# Fitting a nanobody to an EthD domain

How can a binder cover oily side chains while satisfying the charges around them? That is the problem at this site on an EthD domain-containing protein from Sphingomonadaceae, where helices, strands and a loop bring nonpolar, acidic and basic residues together. All structures and binding effects here are computed, not measured.

Target: MMFKVMWLMKRKAGTSMQDLIDYYESTHSVLGAKLFKENNFRPVKYMRKYLHPMGDPMSEGENSRETEPEYDVAMEMWFHSREDFDRLVEFASSEAVADMIIADERRFLDRERRAVFILEEHETHFG

Starting nanobody: QVQLVESGGGLVQPGGSLRLSCAASRSILFIYEVGWYRQAPGKERESVASHRGGSPPNYADSVKGRFTISRDNAKNTVYLQMNSLKPEDTAVYYCTTRSLMGDSDSWGQGTQVTVSS

The two are predicted to dock like this:
């Protein structure tokens, strides 16, 4: 059974969605993948899901005004076990690694606007 | 925002022991640094113990060998075991945390420890 974690995150004020995508994909995710590889961490998945607003299709036909979304990206990591996730968090919490992650996140994220969830999935199979 | 509540303080004789607890309102899994500070009347707040994941704990010289910081992520609690207490350990003790998930430090309201002879 997979252990799945999702982070919801907001981009740094004054930046565009494209700025977020560019930095996260070219720099931050590359840093993360390198740290995983060099330290023998092997998440099953490391995914960034960028959240592009769309109107609520259940609206009465009034333009569903694009409001400023609470979050811009849902990042997921999947692990074989909770223990693997806990090991990664402990590594990320070491002095040098925590400082590096925090400094890099400050370049493109609003670190005060995020939420993290353990995912419980229920699926309907369509034959 | 994590809310921190300290407990376990009290009046104890020199040479005695106390265990301070710091209960967090949410999971402390993403807390990369936990710490204990103390402040005696009329004095500056000082660091007593701290611990970043993956590194040994750090202790003030005045408490090394006597105090032990620890944490239990399942119980969302940080601890300070205080042995061989001395009158100079009398202070209000504060629990602190720093999170991977935010920029603000969290602090409890403190618990009084009084060591009297």
């Amino acid at each position: 059974m997979m252990f799945k974690v999702m982070w919801l995150m907001k981009r740094k004020a004054g930046t565009s969605m494209q700025d977020l995508i560019d930095y996260y994909e070219s720099t931050h995710s590359v840093l993360g993948a390198k740290l995983f590889k060099e330290n023998n961490f092997r998440p099953v998945k490391y995914m960034r899901k960028y959240l592009h607003p769309m109107g609520d299709p259940m609206s009465e036909g009034e333009n569903s005004r694009e409001t400023e979304p609470e979050y811009d990206v849902a990042m997921e990591m999947w692990f074989h076990s909770r223990e693997d996730f806990d090991r990664l968090v402990e590594f990320a919490s070491s002095e040098a690694v925590a400082d590096m992650i925090i400094a890099d996140e400050r370049r493109f994220l609003d670190r005060e606007r995020r939420a993290v969830f353990i995912l419980e999935e229920h699926e309907t199979h369509f034959g | 925002q994590v809310q921190l509540v300290e407990s376990g303080g009290g009046l104890v004789q020199p040479g005695g022991s106390l265990r301070l607890s710091c209960a967090a309102s949410r999971s402390i899994l993403f807390i990369y640094e936990v710490g204990w500070y103390r402040q005696a009347p009329g004095k500056e707040r000082e660091s007593v113990a701290s611990h970043r994941g993956g590194s040994p704990p750090n202790y003030a010289d005045s408490v090394k060998g006597r105090f032990t910081i620890s944490r239990d992520n399942a119980k969302n609690t940080v601890y300070l075991q205080m042995n061989s207490l001395k009158p100079e350990d009398t202070a209000v003790y504060y629990c602190t945390t720093r999170s991977l998930m935010g920029d603000s430090d969290s602090w409890g309201q403190g618990t009084q420890v009084t060591v009297s002879s």

Numbering runs sequentially along each chain, without antibody conventions. Each candidate carries swaps in the nanobody's binding loops (CDRs) and is compared with the parent, the best design so far. Target residues are labelled as such.

## 1. Positions 29 and 101

Q: Does swapping leucine 29 and methionine 101 to phenylalanine reduce binding?

A: Yes, predicted binding drops sharply, with no reliable pose. In the parent, Leu29 (CDR1) rests on target Phe85 and Val89, and Met101 (CDR3) on target Trp7, Arg114 and Val116. Rigid rings may crowd this patch, though neither swap is tested alone.

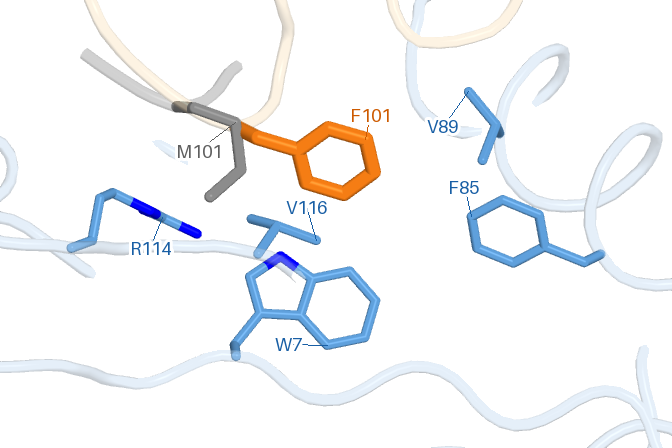
Methionine 101 to phenylalanine near target Trp7, Arg114 and Val116, with the old side chain gray, the new orange and the target blue. Throughout, dashed lines are the polar contacts of just the one model drawn; the discussion ignores those that don't recur across predictions.

## 2. Positions 55, 101 and 102

Q: Would you expect serine 55 to glycine, methionine 101 to leucine and glycine 102 to tyrosine to destabilise the complex?

A: No, it is predicted to be stabilised, and this candidate becomes the parent. Tyr102 keeps the backbone hydrogen bond to target Arg111, adds packing against target Glu112 and Arg114, and hydrogen-bonds to the latter's backbone. Leu101 retains methionine's contacts except target Trp7. Position 55 (CDR2) gives up a marginal touch on target Glu95, and Arg52 loses its hydrogen bond to that residue's backbone. Tyrosine's added surface plausibly helps, but the swaps share the credit.

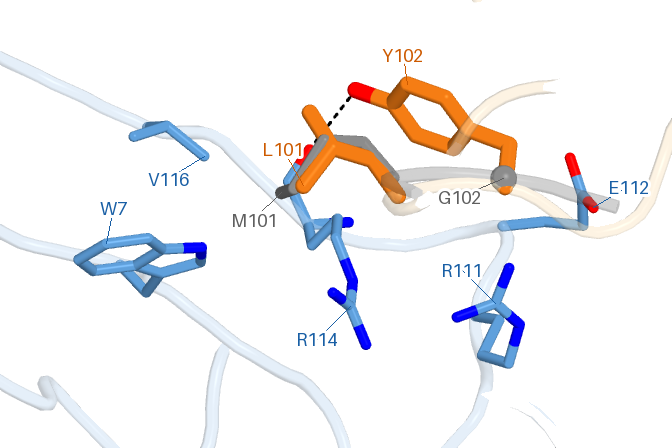
Methionine 101 to leucine and glycine 102 to tyrosine, with target Arg111, Glu112, Arg114 and Val116.

## 3. Position 52

Q: Will the target be bound less tightly after arginine 52 to asparagine?

A: Yes, far less tightly in the prediction, which finds no convincing pose. Arg52 forms salt bridges with target Glu95 and Asp99. Short, neutral asparagine presumably lacks both the reach and the charge.

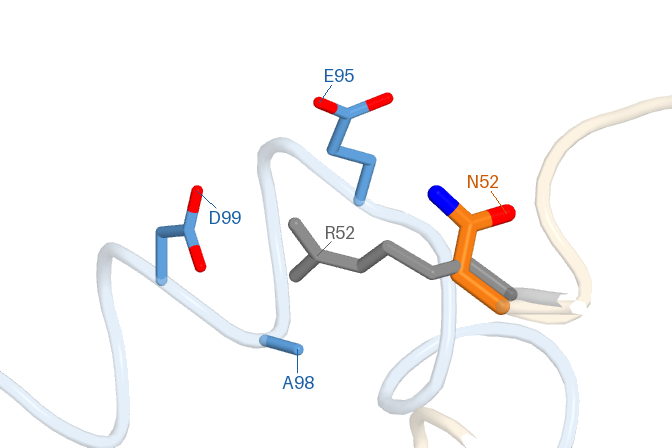
Arginine 52 to asparagine, overlaid on the parent's pose near target Glu95 and Asp99.

## 4. Positions 52, 53 and 103

Q: Would arginine 52 to serine, glycine 53 to threonine and aspartate 103 to glutamine mature affinity?

A: No, predicted affinity erodes severely, and the pose is uncertain. Gly53 only grazes the target, but Asp103 pairs with target Arg106 and Arg111. Neutralising it along with Arg52 removes salt-bridge partners from separate loops, a likely cause.

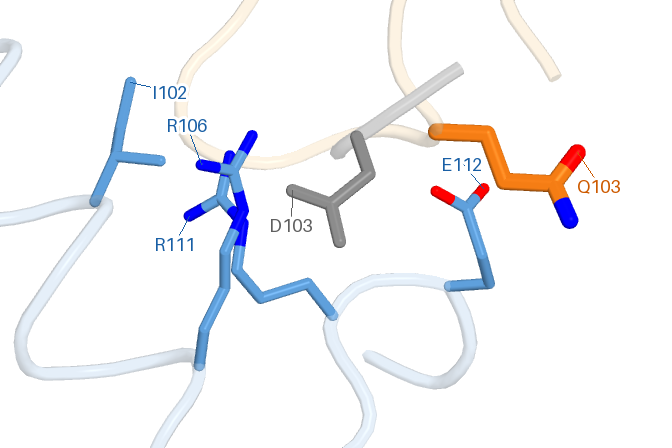
Aspartate 103 to glutamine, overlaid on the parent's pose near target Arg106, Arg111 and Glu112.

## 5. Positions 28, 32 and 102

Q: Are isoleucine 28 to aspartate, tyrosine 32 to isoleucine and tyrosine 102 to threonine worth making?

A: Probably not; binding is predicted to fall steeply, without a dependable pose. Ile28 has no lasting target contact, while Tyr32 covers target Ser93, Ala98 and Ile102. Threonine at 102 may be too short to replace tyrosine's contacts, but the cause cannot be isolated.

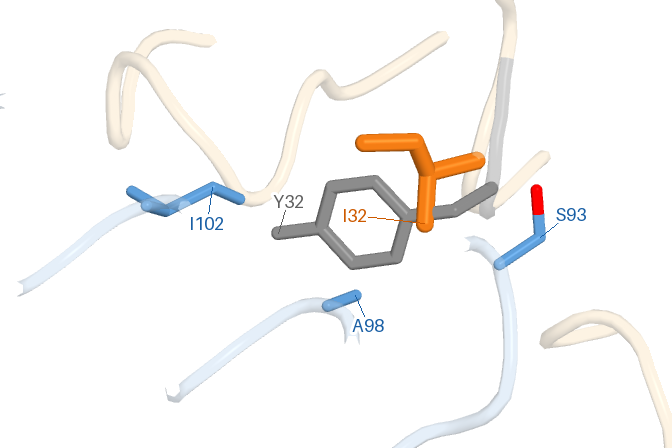
Tyrosine 32 to isoleucine, overlaid on the parent's pose near target Ser93, Ala98 and Ile102.

## 6. Positions 102 and 104

Q: Tell me if tyrosine 102 to glutamine and serine 104 to lysine compromise binding.

A: Yes, predicted binding is compromised. Gln102 keeps only the backbone bond to target Arg111. Lys104 keeps its backbone bond to target Glu112 but loses serine's side-chain bond and forms no salt bridge. Ser99 also loses a backbone bond to target Arg111. Nearby opposite charges need not pair.

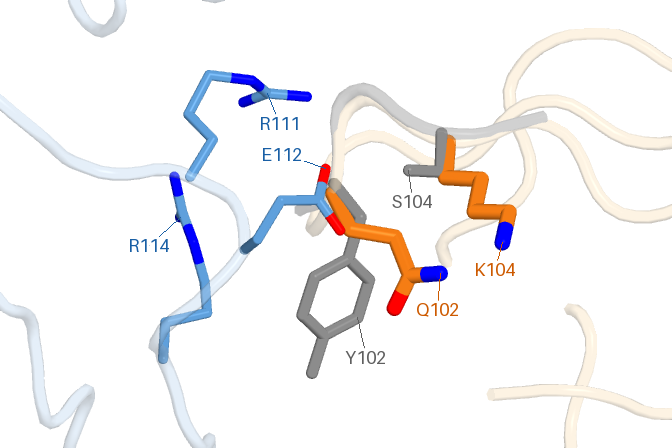
Tyrosine 102 to glutamine and serine 104 to lysine, with target Arg111, Glu112 and Arg114.

## 7. Positions 52 and 100

Q: Do arginine 52 to glutamine and leucine 100 to phenylalanine reduce binding?

A: Yes, greatly, according to a prediction that yields no trustworthy pose. Leu100 sits against target Ala92 and Ala98, where a ring needs more room. However, losing Arg52's charge could be enough, as candidate 3 suggests.

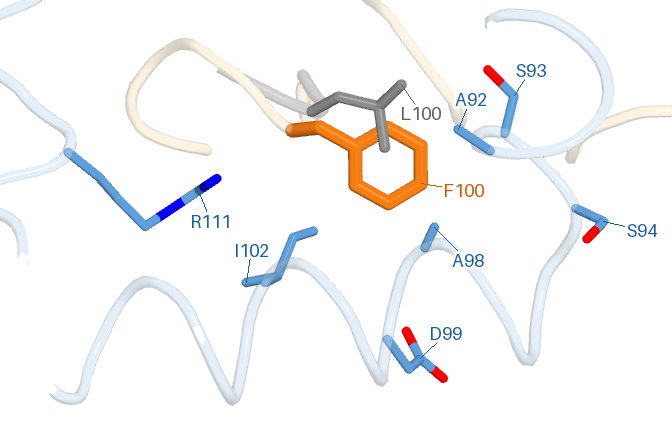
Leucine 100 to phenylalanine, overlaid on the parent's pose near target Ala92, Ala98 and Ile102.

## 8. Positions 29, 101 and 102

Q: Would you expect leucine 29 to isoleucine, leucine 101 to serine and tyrosine 102 to tryptophan to destabilise the complex?

A: Yes, it is likely much destabilised, with no credible pose. The swap at 29 is conservative, but serine offers little to replace Leu101's packing on target Arg114 and Val116, and tryptophan lacks Tyr102's hydroxyl. Either loss could matter.

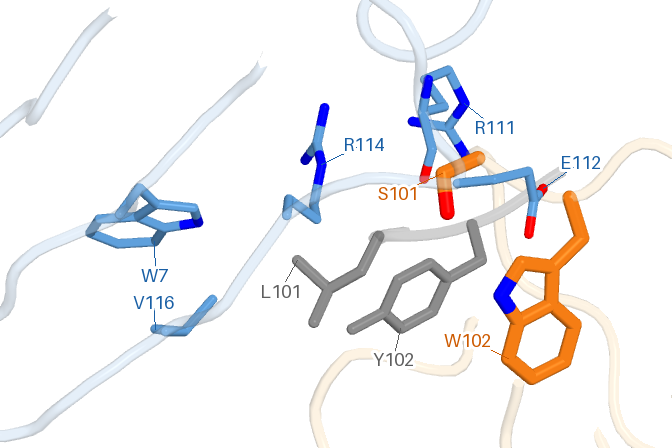
Leucine 101 to serine and tyrosine 102 to tryptophan, overlaid on the parent's pose near target Glu112, Arg114 and Val116.

## 9. Positions 30 and 101

Q: Will the target be bound less tightly after phenylalanine 30 to isoleucine and leucine 101 to tryptophan?

A: Yes, much less tightly by prediction, and the pose is unresolved. Phe30 covers target Trp7, Phe85, Val89 and Val116, sharing that last partner with Leu101. Shrinking one side chain while enlarging the other may spoil their fit.

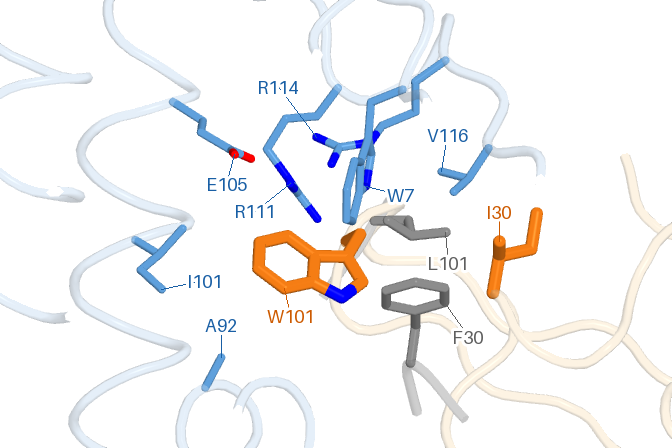
Phenylalanine 30 to isoleucine and leucine 101 to tryptophan, with target Trp7, Arg114 and Val116.

## 10. Position 53

Q: Would glycine 53 to lysine be considered affinity-maturing?

A: Yes, predicted affinity matures, giving a new parent. Where glycine merely brushed the target, Lys53 forms a salt bridge with target Glu90, packs against target Ser93 and makes a backbone hydrogen bond with target Glu95. Arg52 regains its bond to that backbone and Leu29 reaches target Asp86, although Ser99 loses its bond to target Arg111. A long, positive side chain seems to suit this acidic helix.

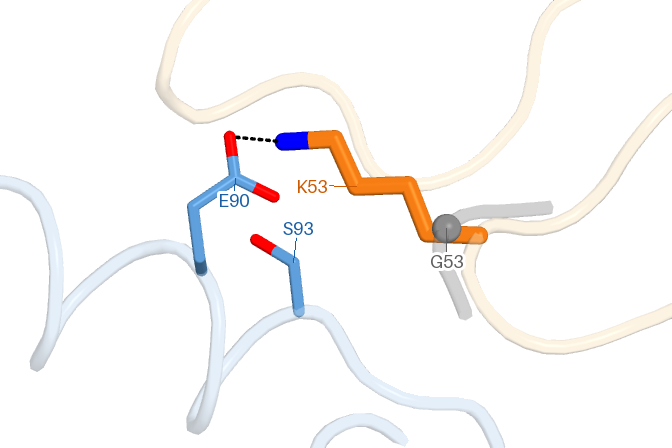
Glycine 53 to lysine, with target Glu90 and Ser93.

## 11. Positions 29 and 32

Q: Is swapping both leucine 29 and tyrosine 32 to isoleucine worth it?

A: Probably, yes. A gain in binding is predicted, and both swaps carry forward. Ile29 keeps target Asp86 and Val89 but leaves Phe85; Ile32 keeps target Ser93 and Ala98 but leaves Ile102. Leu100 shifts from target Ser93 to Ile102, and Lys53 gains packing on target Glu90. These trades do not clearly explain the gain. Both swaps appeared in weaker candidates (5 and 8), so accompanying changes matter.

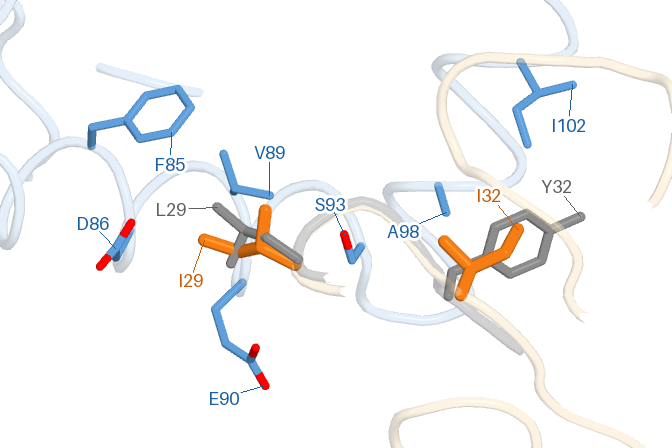
Leucine 29 and tyrosine 32 to isoleucine, with target Asp86, Val89, Ser93 and Ala98.

## 12. Positions 100 and 104

Q: Tell me if leucine 100 to phenylalanine and serine 104 to glycine compromise binding.

A: Yes, predicted binding weakens. Phe100 extends leucine's contacts to target Trp7, Ser93 and Ile101, while Lys53 and framework Asn73 gain hydrogen bonds to target Ser93 and Glu90, respectively. But Gly104 loses serine's bonds to target Glu112, and Ile32 leaves target Ala98. Those losses may outweigh the extra packing.

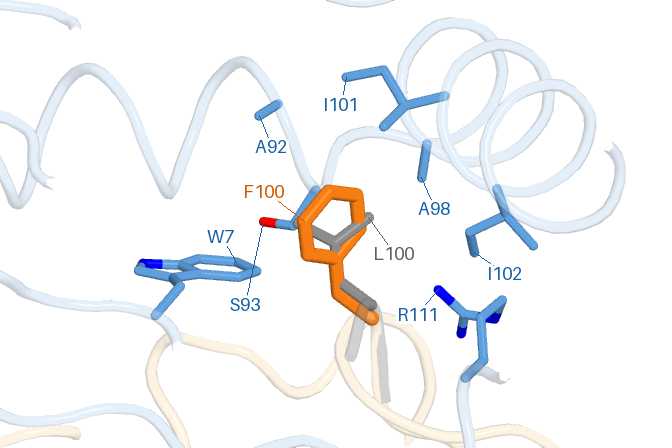
Leucine 100 to phenylalanine, with target Trp7, Ala92, Ala98 and Ile102.

## 13. Position 30

Q: Does phenylalanine 30 to proline reduce binding?

A: Yes, predicted binding collapses, with no firm pose. Proline removes the aromatic ring from target Trp7, Val89 and Val116 and constrains the loop's backbone. Both effects could contribute.

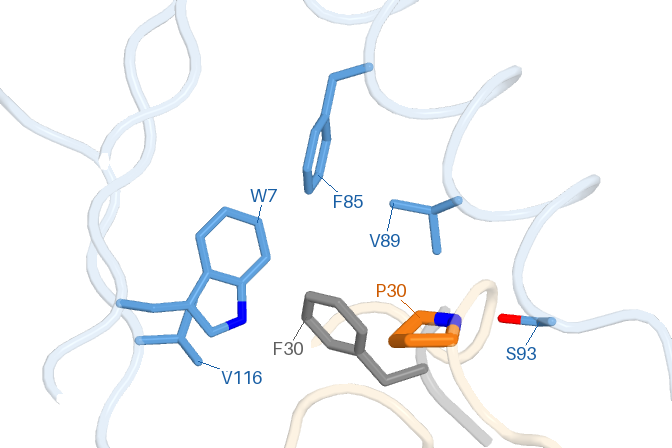
Phenylalanine 30 to proline, with target Trp7, Val89 and Val116.

## 14. Positions 29 and 100

Q: Would you expect isoleucine 29 to tryptophan and leucine 100 to glutamate to destabilise the complex?

A: Yes, strong destabilisation is predicted, and the pose is doubtful. Tryptophan may be too bulky beside target Asp86 and Val89. Glutamate would put a charge against nonpolar target Ala92, Ala98 and Ile102, probably at a cost in lost hydration.

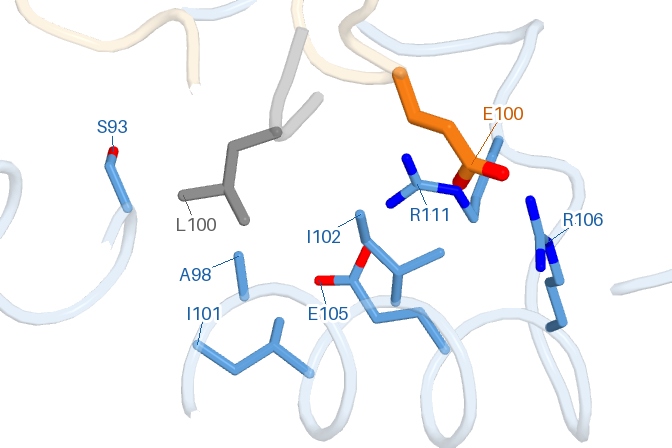
Leucine 100 to glutamate, overlaid on the parent's pose near target Ala98, Ile101 and Ile102.

## 15. Positions 100 and 103

Q: Will the target be bound less tightly after leucine 100 to lysine and aspartate 103 to methionine?

A: Yes, far weaker binding is expected, with no settled pose. Lysine brings the opposite charge to the same nonpolar patch, and methionine cannot replace Asp103's salt bridges to target Arg106 and Arg111. Either could be responsible.

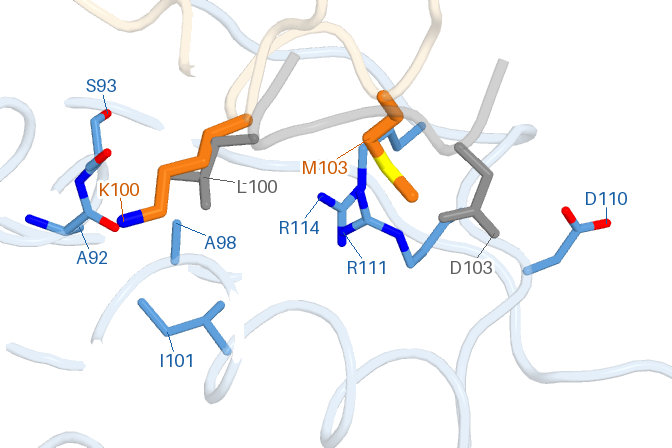
Leucine 100 to lysine and aspartate 103 to methionine, overlaid on the parent's pose near target Ala92, Ala98 and Arg111.

## 16. Position 52

Q: Would arginine 52 to isoleucine be considered affinity-maturing?

A: No, predicted affinity erodes sharply, and no dependable pose emerges. Isoleucine's side chain can supply neither the salt bridge to target Asp99 nor the hydrogen bond to the backbone of target Glu95, which probably explains the loss.

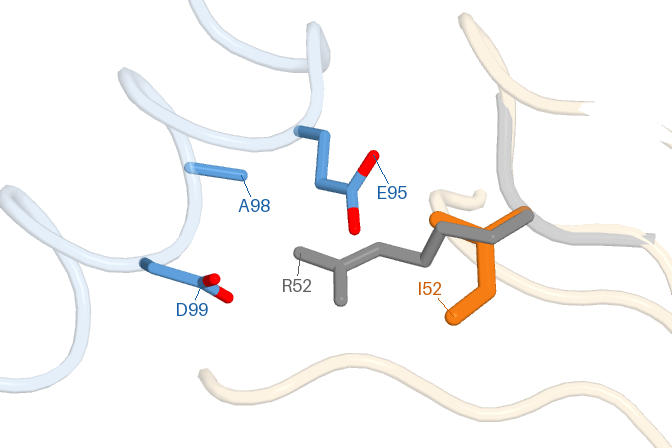
Arginine 52 to isoleucine, overlaid on the parent's pose near target Glu95 and Asp99.

## What this target wants

Candidate 11 is the best overall, combining Ile29, Ile32, Lys53, Gly55, Leu101 and Tyr102. Its predicted binding far exceeds the starting design's, though confidence in the modelled interface is moderate.

Final nanobody: QVQLVESGGGLVQPGGSLRLSCAASRSIIFIIEVGWYRQAPGKERESVASHRKGGPPNYADSVKGRFTISRDNAKNTVYLQMNSLKPEDTAVYYCTTRSLLYDSDSWGQGTQVTVSS

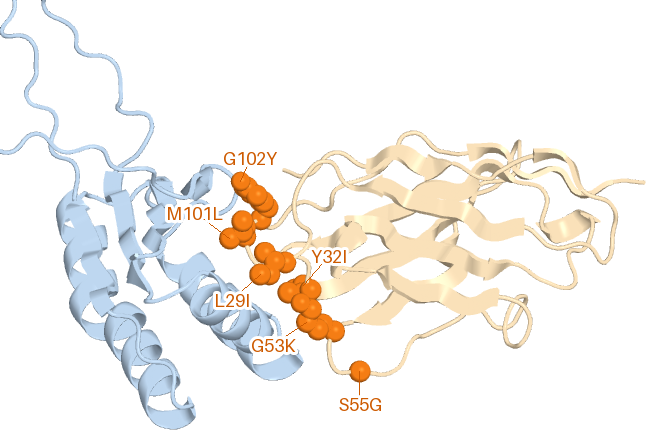
The final complex, with the target pale blue, the nanobody pale orange and side chains that differ from the start as orange spheres.

On the nonpolar surface, the predictions favor aromatic Phe30 against target Trp7, Val89 and Val116, accompanied by medium-sized aliphatic side chains at 29, 32, 100 and 101. Around it, they favor matched charges: Arg52 for target Asp99, Lys53 for target Glu90, and Asp103 for target Arg106 and Arg111. Tyr102 and Ser104 add hydrogen bonds along target residues 111 to 114.

They argue most directly against neutralising Arg52 or putting proline at 30. Evidence from combined swaps also discourages aromatic rings at 29 or 101, charge at 100, a neutral residue at 103, and replacing Tyr102 or Ser104.